Client: The target is a DUF4276 domain-containing protein from Thiotrichaceae: MANRNVLLVEGASDQKFFKQLLSGLSDIPEIEPKIPRDVDAQIYRNGLQPLYRQLELQLGLLIRGQINKLGVIVDADHSAQTNNGFENRRNQLVELLQKHDFIITTTPEEMNQGECFKHPSGAEIGVWIMPNHQSDGMIEDLFLGSVITEQQLLLGHATTVINNLNEHKNFATHHDSKAKLSTWLAWQKEPGISPSYAYHKGLFKKDNSGFVSITDWLKRVFD

The starting minibinder is: SERKIWIKELEKTAVKIKKSMEKLDKEIVEKGPNSEESKELIKDLEQDLDYLVDVILAIRALKKE

Modelled complex:
Amino acid sequence: MANRNVLLVEGASDQKFFKQLLSGLSDIPEIEPKIPRDVDAQIYRNGLQPLYRQLELQLGLLIRGQINKLGVIVDADHSAQTNNGFENRRNQLVELLQKHDFIITTTPEEMNQGECFKHPSGAEIGVWIMPNHQSDGMIEDLFLGSVITEQQLLLGHATTVINNLNEHKNFATHHDSKAKLSTWLAWQKEPGISPSYAYHKGLFKKDNSGFVSITDWLKRVFD
Amino acid sequence: SERKIWIKELEKTAVKIKKSMEKLDKEIVEKGPNSEESKELIKDLEQDLDYLVDVILAIRALKKE
């Protein structure tokens, strides 16, 4: 009988953060945060294709009892970008899961608490689309929304600086949240600390509704 | 059958992972395993190995059916 629990996330920074978050939870089984490895990738990433290939592999292992529980976390990104945004991301994941005979078990009333799916074998998978399983955005929006009160003026300054870059802005607007978070982190006592370390140091409200919601989802998926 | 097709696709993936691991091993040897450049290459090699283990487990599970 398998006792591996797997949480599939997009990349190394996500993996570090979820290792940190999970280590602080006292009533959850051991969970292995895992990232995709694309052996065909060269210079350019093809969106979420490596994650979807990894997800299909993990689904097969789950259905056949090689892993116990599976969760997947992806960013919604922004609906202004082709094939991005909460609805498009959700539809891509639902279509992939239905292809593998998984059926949604989450009611419409519970949808904003993350989604769960069940296979006829009894296998179960959870799906969380950042930031809050409802809206466009990314994990950086969860972090930005959770910054402690004592840091709000500094965060406001970072936001103002980014919004006023105008012709000096070298990054696309869909990266604004990354820029704001990185700027605020660059102004900490140790400049440029990671979000994972900032979480450890207490710069985010761990009891913020965003963290509570995703933590509750994690506990339901990996129960 | 769909199972046989899936097994063949997984076997192709295993070959690609092994080729990636061979390339990484050559680079690690060339740069020296203790160099700063090799630290990232070793992490990539560990990710390839983890992926290969899962692919092998998937193939075994499908053949057992």
């Amino acid at each position: 009988m398998a006792n591996r629990n797997v949480l599939l996330v997009e990349g190394a920074s996500d993996q570090k953060f979820f290792k940190q978050l999970l280590s602080g939870l006292s009533d959850i089984p051991e969970i292995e945060p895992k990232i995709p490895r694309d052996v065909d990738a060269q210079i350019y990433r093809n969106g979420l294709q490596p994650l979807y290939r990894q997800l299909e592999l993990q689904l097969g292992l789950l259905i056949r009892g090689q892993i116990n529980k599976l969760g997947v976390i992806v960013d919604a990104d922004h609906s202004a970008q082709t094939n991005n945004g909460f609805e498009n991301r959700r539809n891509q994941l639902v279509e992939l899961l239905q292809k593998h005979d998984f059926i949604i078990t989450t009611t419409p009333e519970e949808m904003n608490q993350g989604e769960c799916f069940k296979h006829p074998s009894g296998a179960e998978i959870g799906v969380w689309i950042m930031p809050n399983h409802q809206s466009d955005g990314m994990i950086e929006d969860l972090f930005l929304g959770s910054v402690i009160t004592e840091q709000q003026l500094l965060l406001g300054h970072a936001t103002t600086v980014i919004n006023n870059l105008n012709e000096h802005k070298n990054f696309a607007t869909h990266h604004d949240s990354k820029a704001k978070l990185s700027t605020w982190l660059a102004w900490q006592k140790e400049p440029g600390i990671s979000p994972s370390y900032a979480y450890h140091k207490g710069l985010f409200k761990k009891d913020n509704s965003g963290f509570v919601s995703i933590t509750d989802w994690l506990k339901r998926v990996f129960d | 059958s769909e199972r046989k097709i899936w097994i063949k696709e997984l076997e192709k993936t295993a070959v690609k992972i092994k080729k990636s691991m061979e390339k990484l091993d050559k680079e690690i040897v060339e740069k020296g395993p203790n160099s700063e450049e090799s630290k990232e290459l070793i992490k990539d090699l560990e990710q390839d190995l983890d992926y290969l283990v899962d692919v092998i487990l998937a193939i075994r599970a499908l053949k057992k059916e």

Consultant: Every structure and outcome here is a computed prediction, with no lab measurement behind it.

Client: What do D to S at position 48 and D to E at position 54 do?

Consultant: This candidate is predicted to bind far worse than the start, our template. Binder D48 makes a salt bridge with target R37, while D54 bridges target R4 and K34, hydrogen-bonds to Q58 and rests against L57 and L61. Serine drops a charge and glutamate lengthens the reach, but with no reliable pose, neither can be singled out.

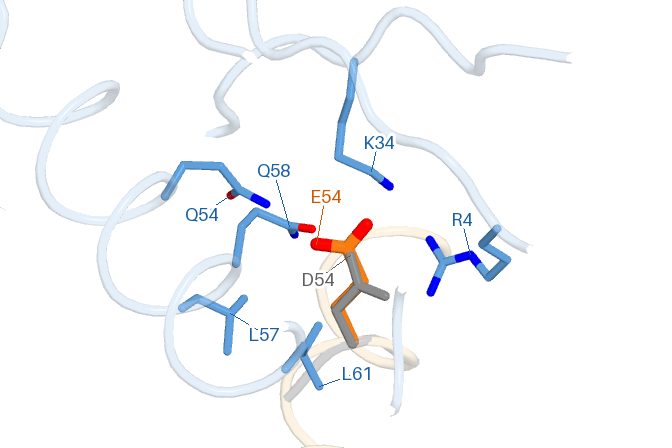
D to E at position 54, overlaid on the template's pose near target R4, K34 and Q58, with the old side chain gray, the new orange and target residues blue. Dashes in these pictures mark polar contacts in a single prediction; the discussion ignores those that don't recur across predictions.

Client: How about D to Y at position 44 with Q to E at position 47?

Consultant: It underperforms in silico. Both new side chains still touch target R37, but position 44 loses its salt bridge there and position 47 loses target I35. Those losses probably outweigh a new contact between binder W6 and target E56.

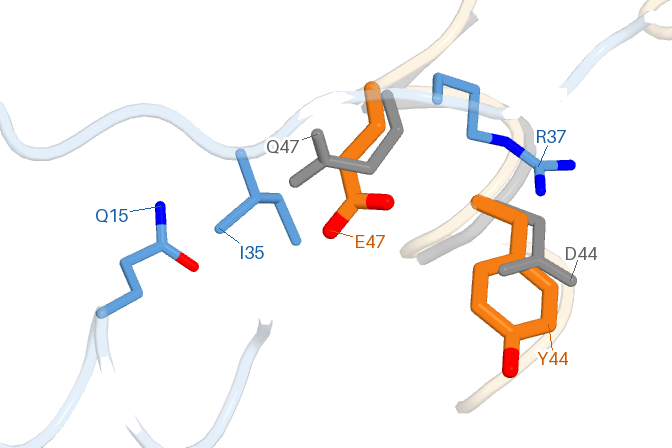
D to Y at position 44 and Q to E at position 47, with target Q15, I35 and R37.

Client: And L to Y at position 57 with A to E at position 61?

Consultant: That pair is predicted to diminish binding. Tyrosine, like the leucine it replaces, only grazes the target. Position 61 trades target R64 for Q66, and binder E65 stops packing against R64, so a looser hold on that arginine may be responsible.

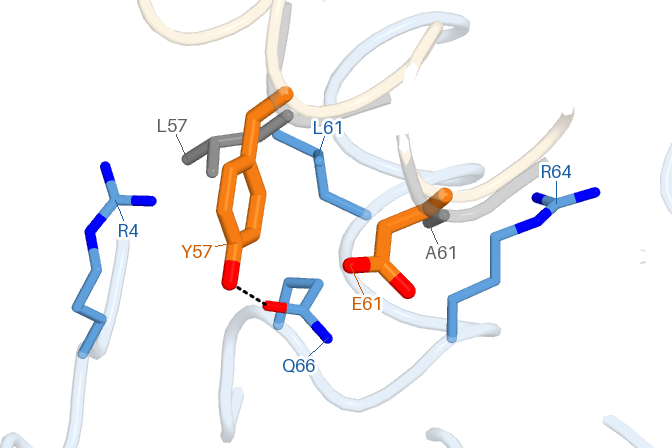
L to Y at position 57 and A to E at position 61, with target L61, R64 and Q66.

Client: What about D to P at position 54 and A to S at position 61?

Consultant: The candidate is a much poorer predicted binder, with no dependable pose. Proline cannot make D54's salt bridges and tends to distort helices, while serine puts a polar group where alanine met target R64.

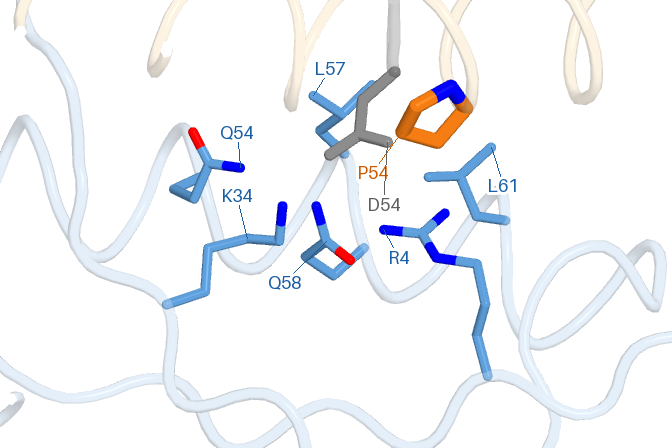
P replacing D at position 54, overlaid on the template's pose near target R4, K34 and Q58.

Client: Suppose D to E at position 54 comes with V to S at position 55?

Consultant: It underperforms badly in silico. The pose shifts, and binder E54 keeps target K34 and Q58 but loses R4 and both leucines. S55 gives up valine's contact with target L57, and the binder's first helix loses contacts with target V39 and D40. Keeping the charge at 54 is not enough here.

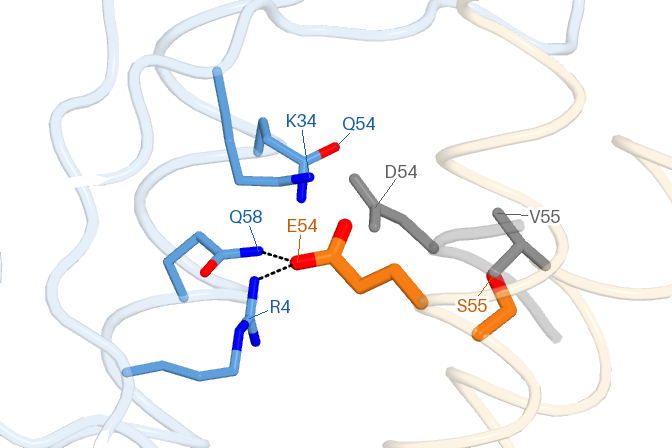
D to E at position 54 and V to S at position 55, with the template overlaid on the new pose near target R4, K34 and Q58.

Client: What happens with S to Q at position 20 and A to L at position 61?

Consultant: This is predicted to boost binding, and becomes the template. Binder L61 covers target Q66 as well as R64, plausibly because leucine reaches further along their side chains than alanine. Q20 only brushes target V39 and its neighbors, where serine packed against V39. Elsewhere, binder Q47 gains a hydrogen bond to target Q15.

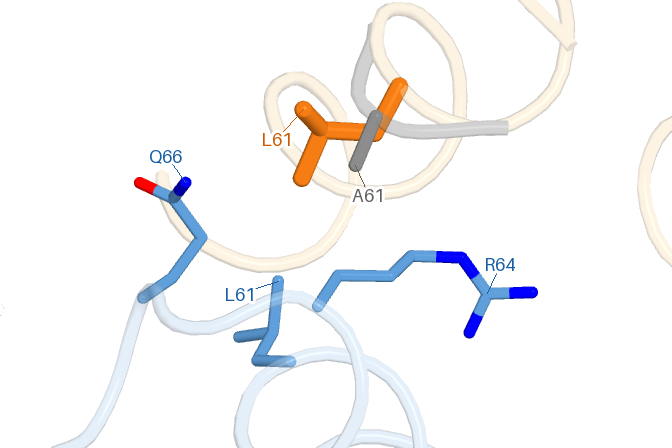
A to L at position 61, with target L61, R64 and Q66.

Client: How do D to W at position 54 and E to I at position 65 fare?

Consultant: They are predicted to bind far worse than the new template, and no trustworthy pose emerges. Both remove salt bridges: D54's with target R4 and K34, and E65's with target R64. Tryptophan may also be too bulky for aspartate's place.

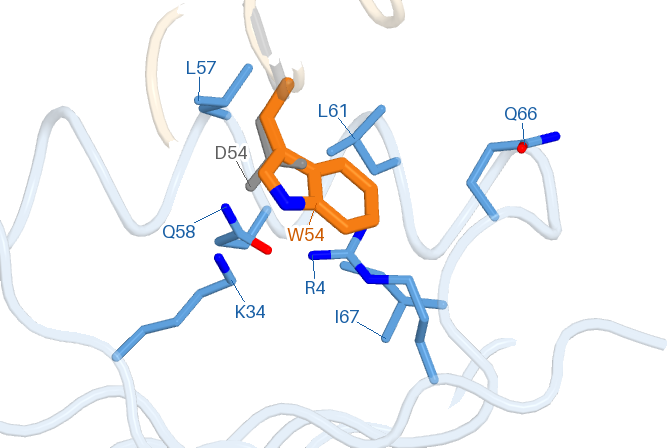
D to W at position 54, overlaid on the template's pose near target R4, K34, L57 and L61.

Client: And D to N at position 44 with E to K at position 65?

Consultant: The result is a poorer predicted binder. N44 hydrogen-bonds to target R37 in place of a salt bridge, and K65 has no lasting contact where glutamate paired with target R64. Both arginines seem to prefer acidic partners.

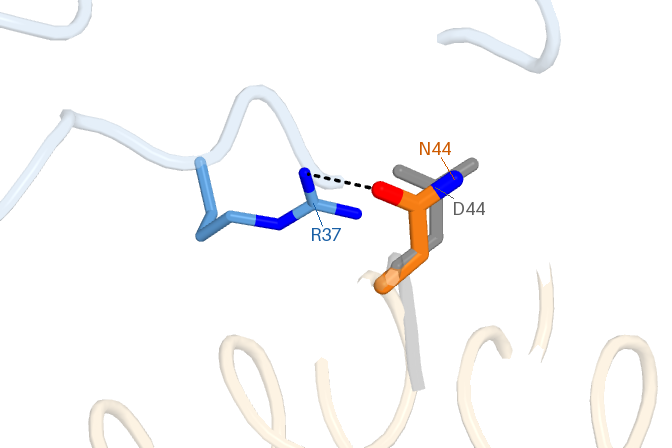
D to N at position 44, with target R37.

Client: What of D to T at position 48 and L to S at position 62?

Consultant: These mutations are predicted to diminish binding. Neutral T48 hardly reaches target R37, losing the salt bridge, and small S62 only skims target R64, which leucine leaned on. Either loss could matter.

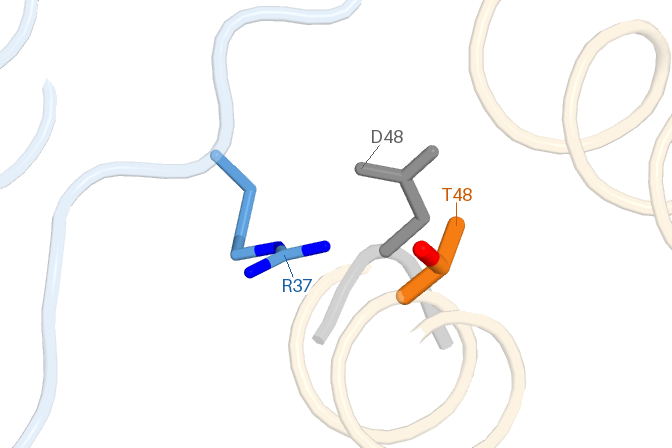
D to T at position 48, with target R37.

Client: What if it is D to E at position 48, with L to R at position 62?

Consultant: That candidate underperforms heavily in silico. Without a credible pose, I can only infer why: the longer acid may fit target R37 poorly, or the new arginine may repel target R64.

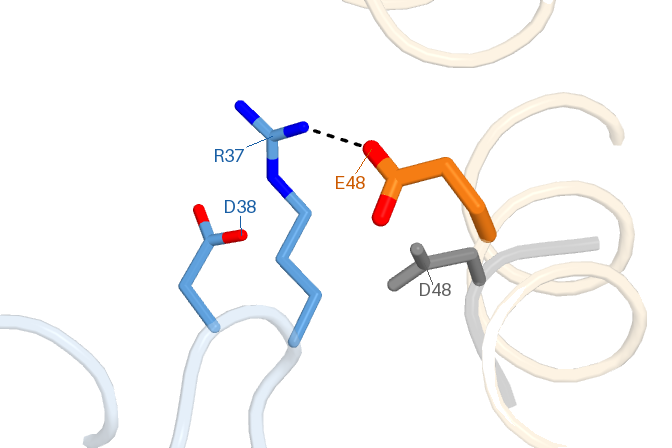
D to E at position 48, with target R37 and D38.

Client: How about K to E at position 4 and D to S at position 50?

Consultant: Predicted binding is about the same, so the template stays. Binder position 4 makes no stable contact either way. S50 replaces a salt bridge to target K34 with a hydrogen bond. Shedding a negative charge near target E32 may compensate.

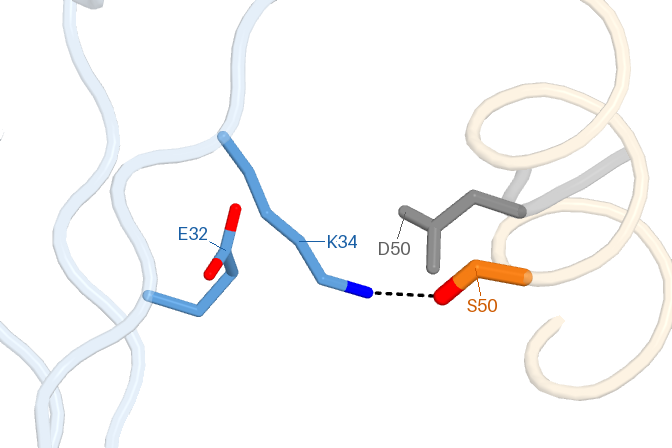
D to S at position 50, with target E32 and K34.

Client: And I to Y at position 17 with Q to K at position 47?

Consultant: The pair is predicted to bind much worse. Y17 keeps isoleucine's contact with target V39 and adds a hydrogen bond to the backbone of R37. But K47 loses glutamine's hydrogen bond to target Q15 and its packing against I35 and R37, perhaps repelled by the arginine. Binder Y51 also leaves target L57.

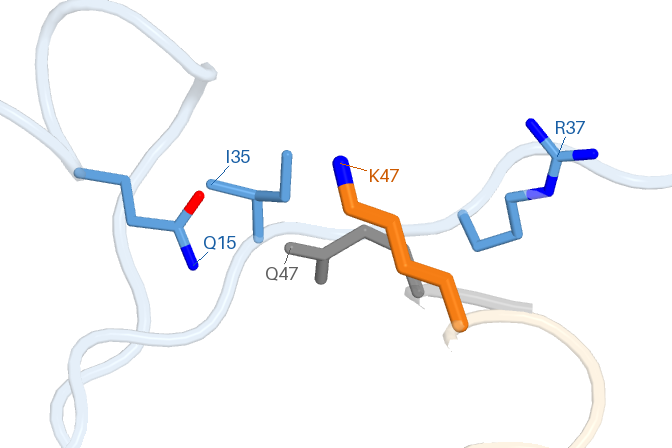
Q to K at position 47, with target Q15, I35 and R37.

Client: What do Q to S at position 20 and V to K at position 53 do?

Consultant: They leave predicted binding essentially unchanged, and are not kept. Either residue at 20 only grazes the target around V39, and position 53 stays out of steady contact. Since restoring serine costs nothing evident, binder L61 probably drove the earlier gain.

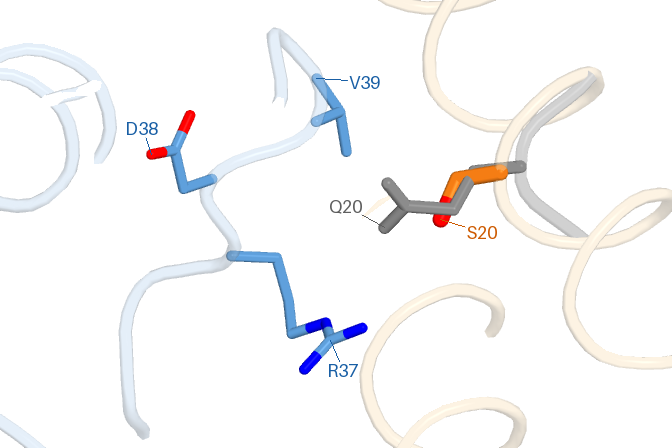
Q to S at position 20, with target R37, D38 and V39.

Client: What about D to N at position 50 and E to W at position 65?

Consultant: This one underperforms in silico. N50 exchanges its salt bridge for hydrogen bonds to target E32 and K34, while W65 finds no steady partner. A neutral residue at 50 was tolerated before, so the lost bridge to target R64 is the likelier cause.

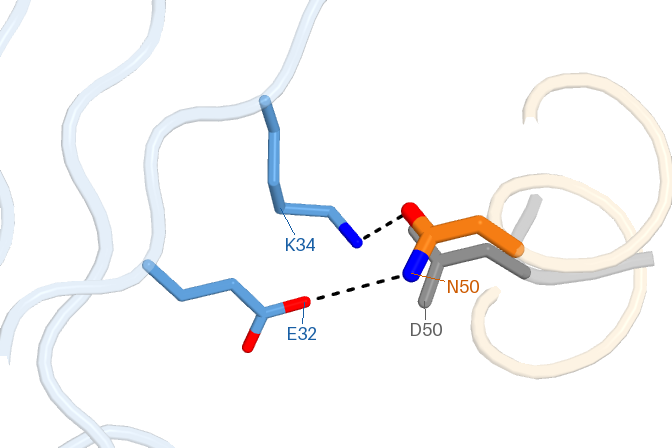
D to N at position 50, with target E32 and K34.

Client: And D to S at position 50 with A to L at position 58?

Consultant: It outperforms the template in silico, and both mutations are kept. S50 again hydrogen-bonds to target K34. Where alanine scarcely reached the target, L58 lies against its L57, G60, L61 and R64. Filling that largely nonpolar patch probably explains the gain, since S50 brought none in its earlier pairing.

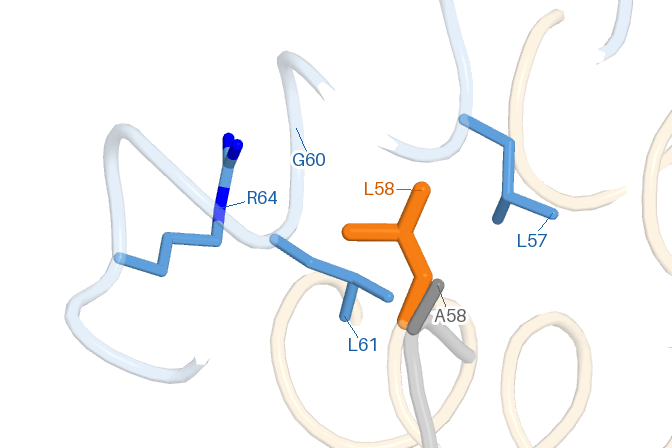
A to L at position 58, with target L57, G60, L61 and R64.

Client: Which design is best overall?

Consultant: That one, a far better predicted binder than the start, with a confidently modelled interface. It carries Q20, S50, L58 and L61: SERKIWIKELEKTAVKIKKQMEKLDKEIVEKGPNSEESKELIKDLEQDLSYLVDVILLIRLLKKE

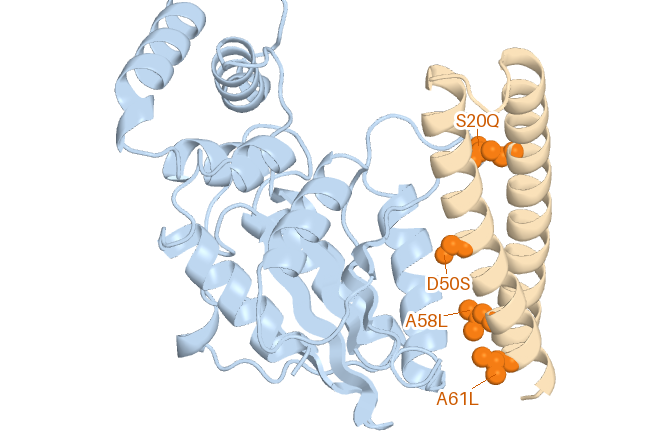
The final complex, with the target pale blue, the binder pale orange and side chains that differ from the start as orange spheres.

Client: So what does this target want from a binder?

Consultant: The predictions favor acids facing its positive residues: binder D44 and D48 at target R37, D54 at R4 and K34, and E65 at R64. They also favor nonpolar cover for the target helix bearing L57, L61 and R64, supplied by binder Y51, V55 and the leucines at 58 and 61. Binder Q47 suits target Q15 and I35, while binder I17 and K16 meet target V39 and D40. Positions 4, 20, 50 and 53 look more forgiving.

Mutations always came in pairs, so individual blame is uncertain. Still, the predictions argue against replacing D48 or D54, even with glutamate, removing the acids at 44 or 65, shrinking V55 or L62 to serine, or placing positive charges beside the target's arginines.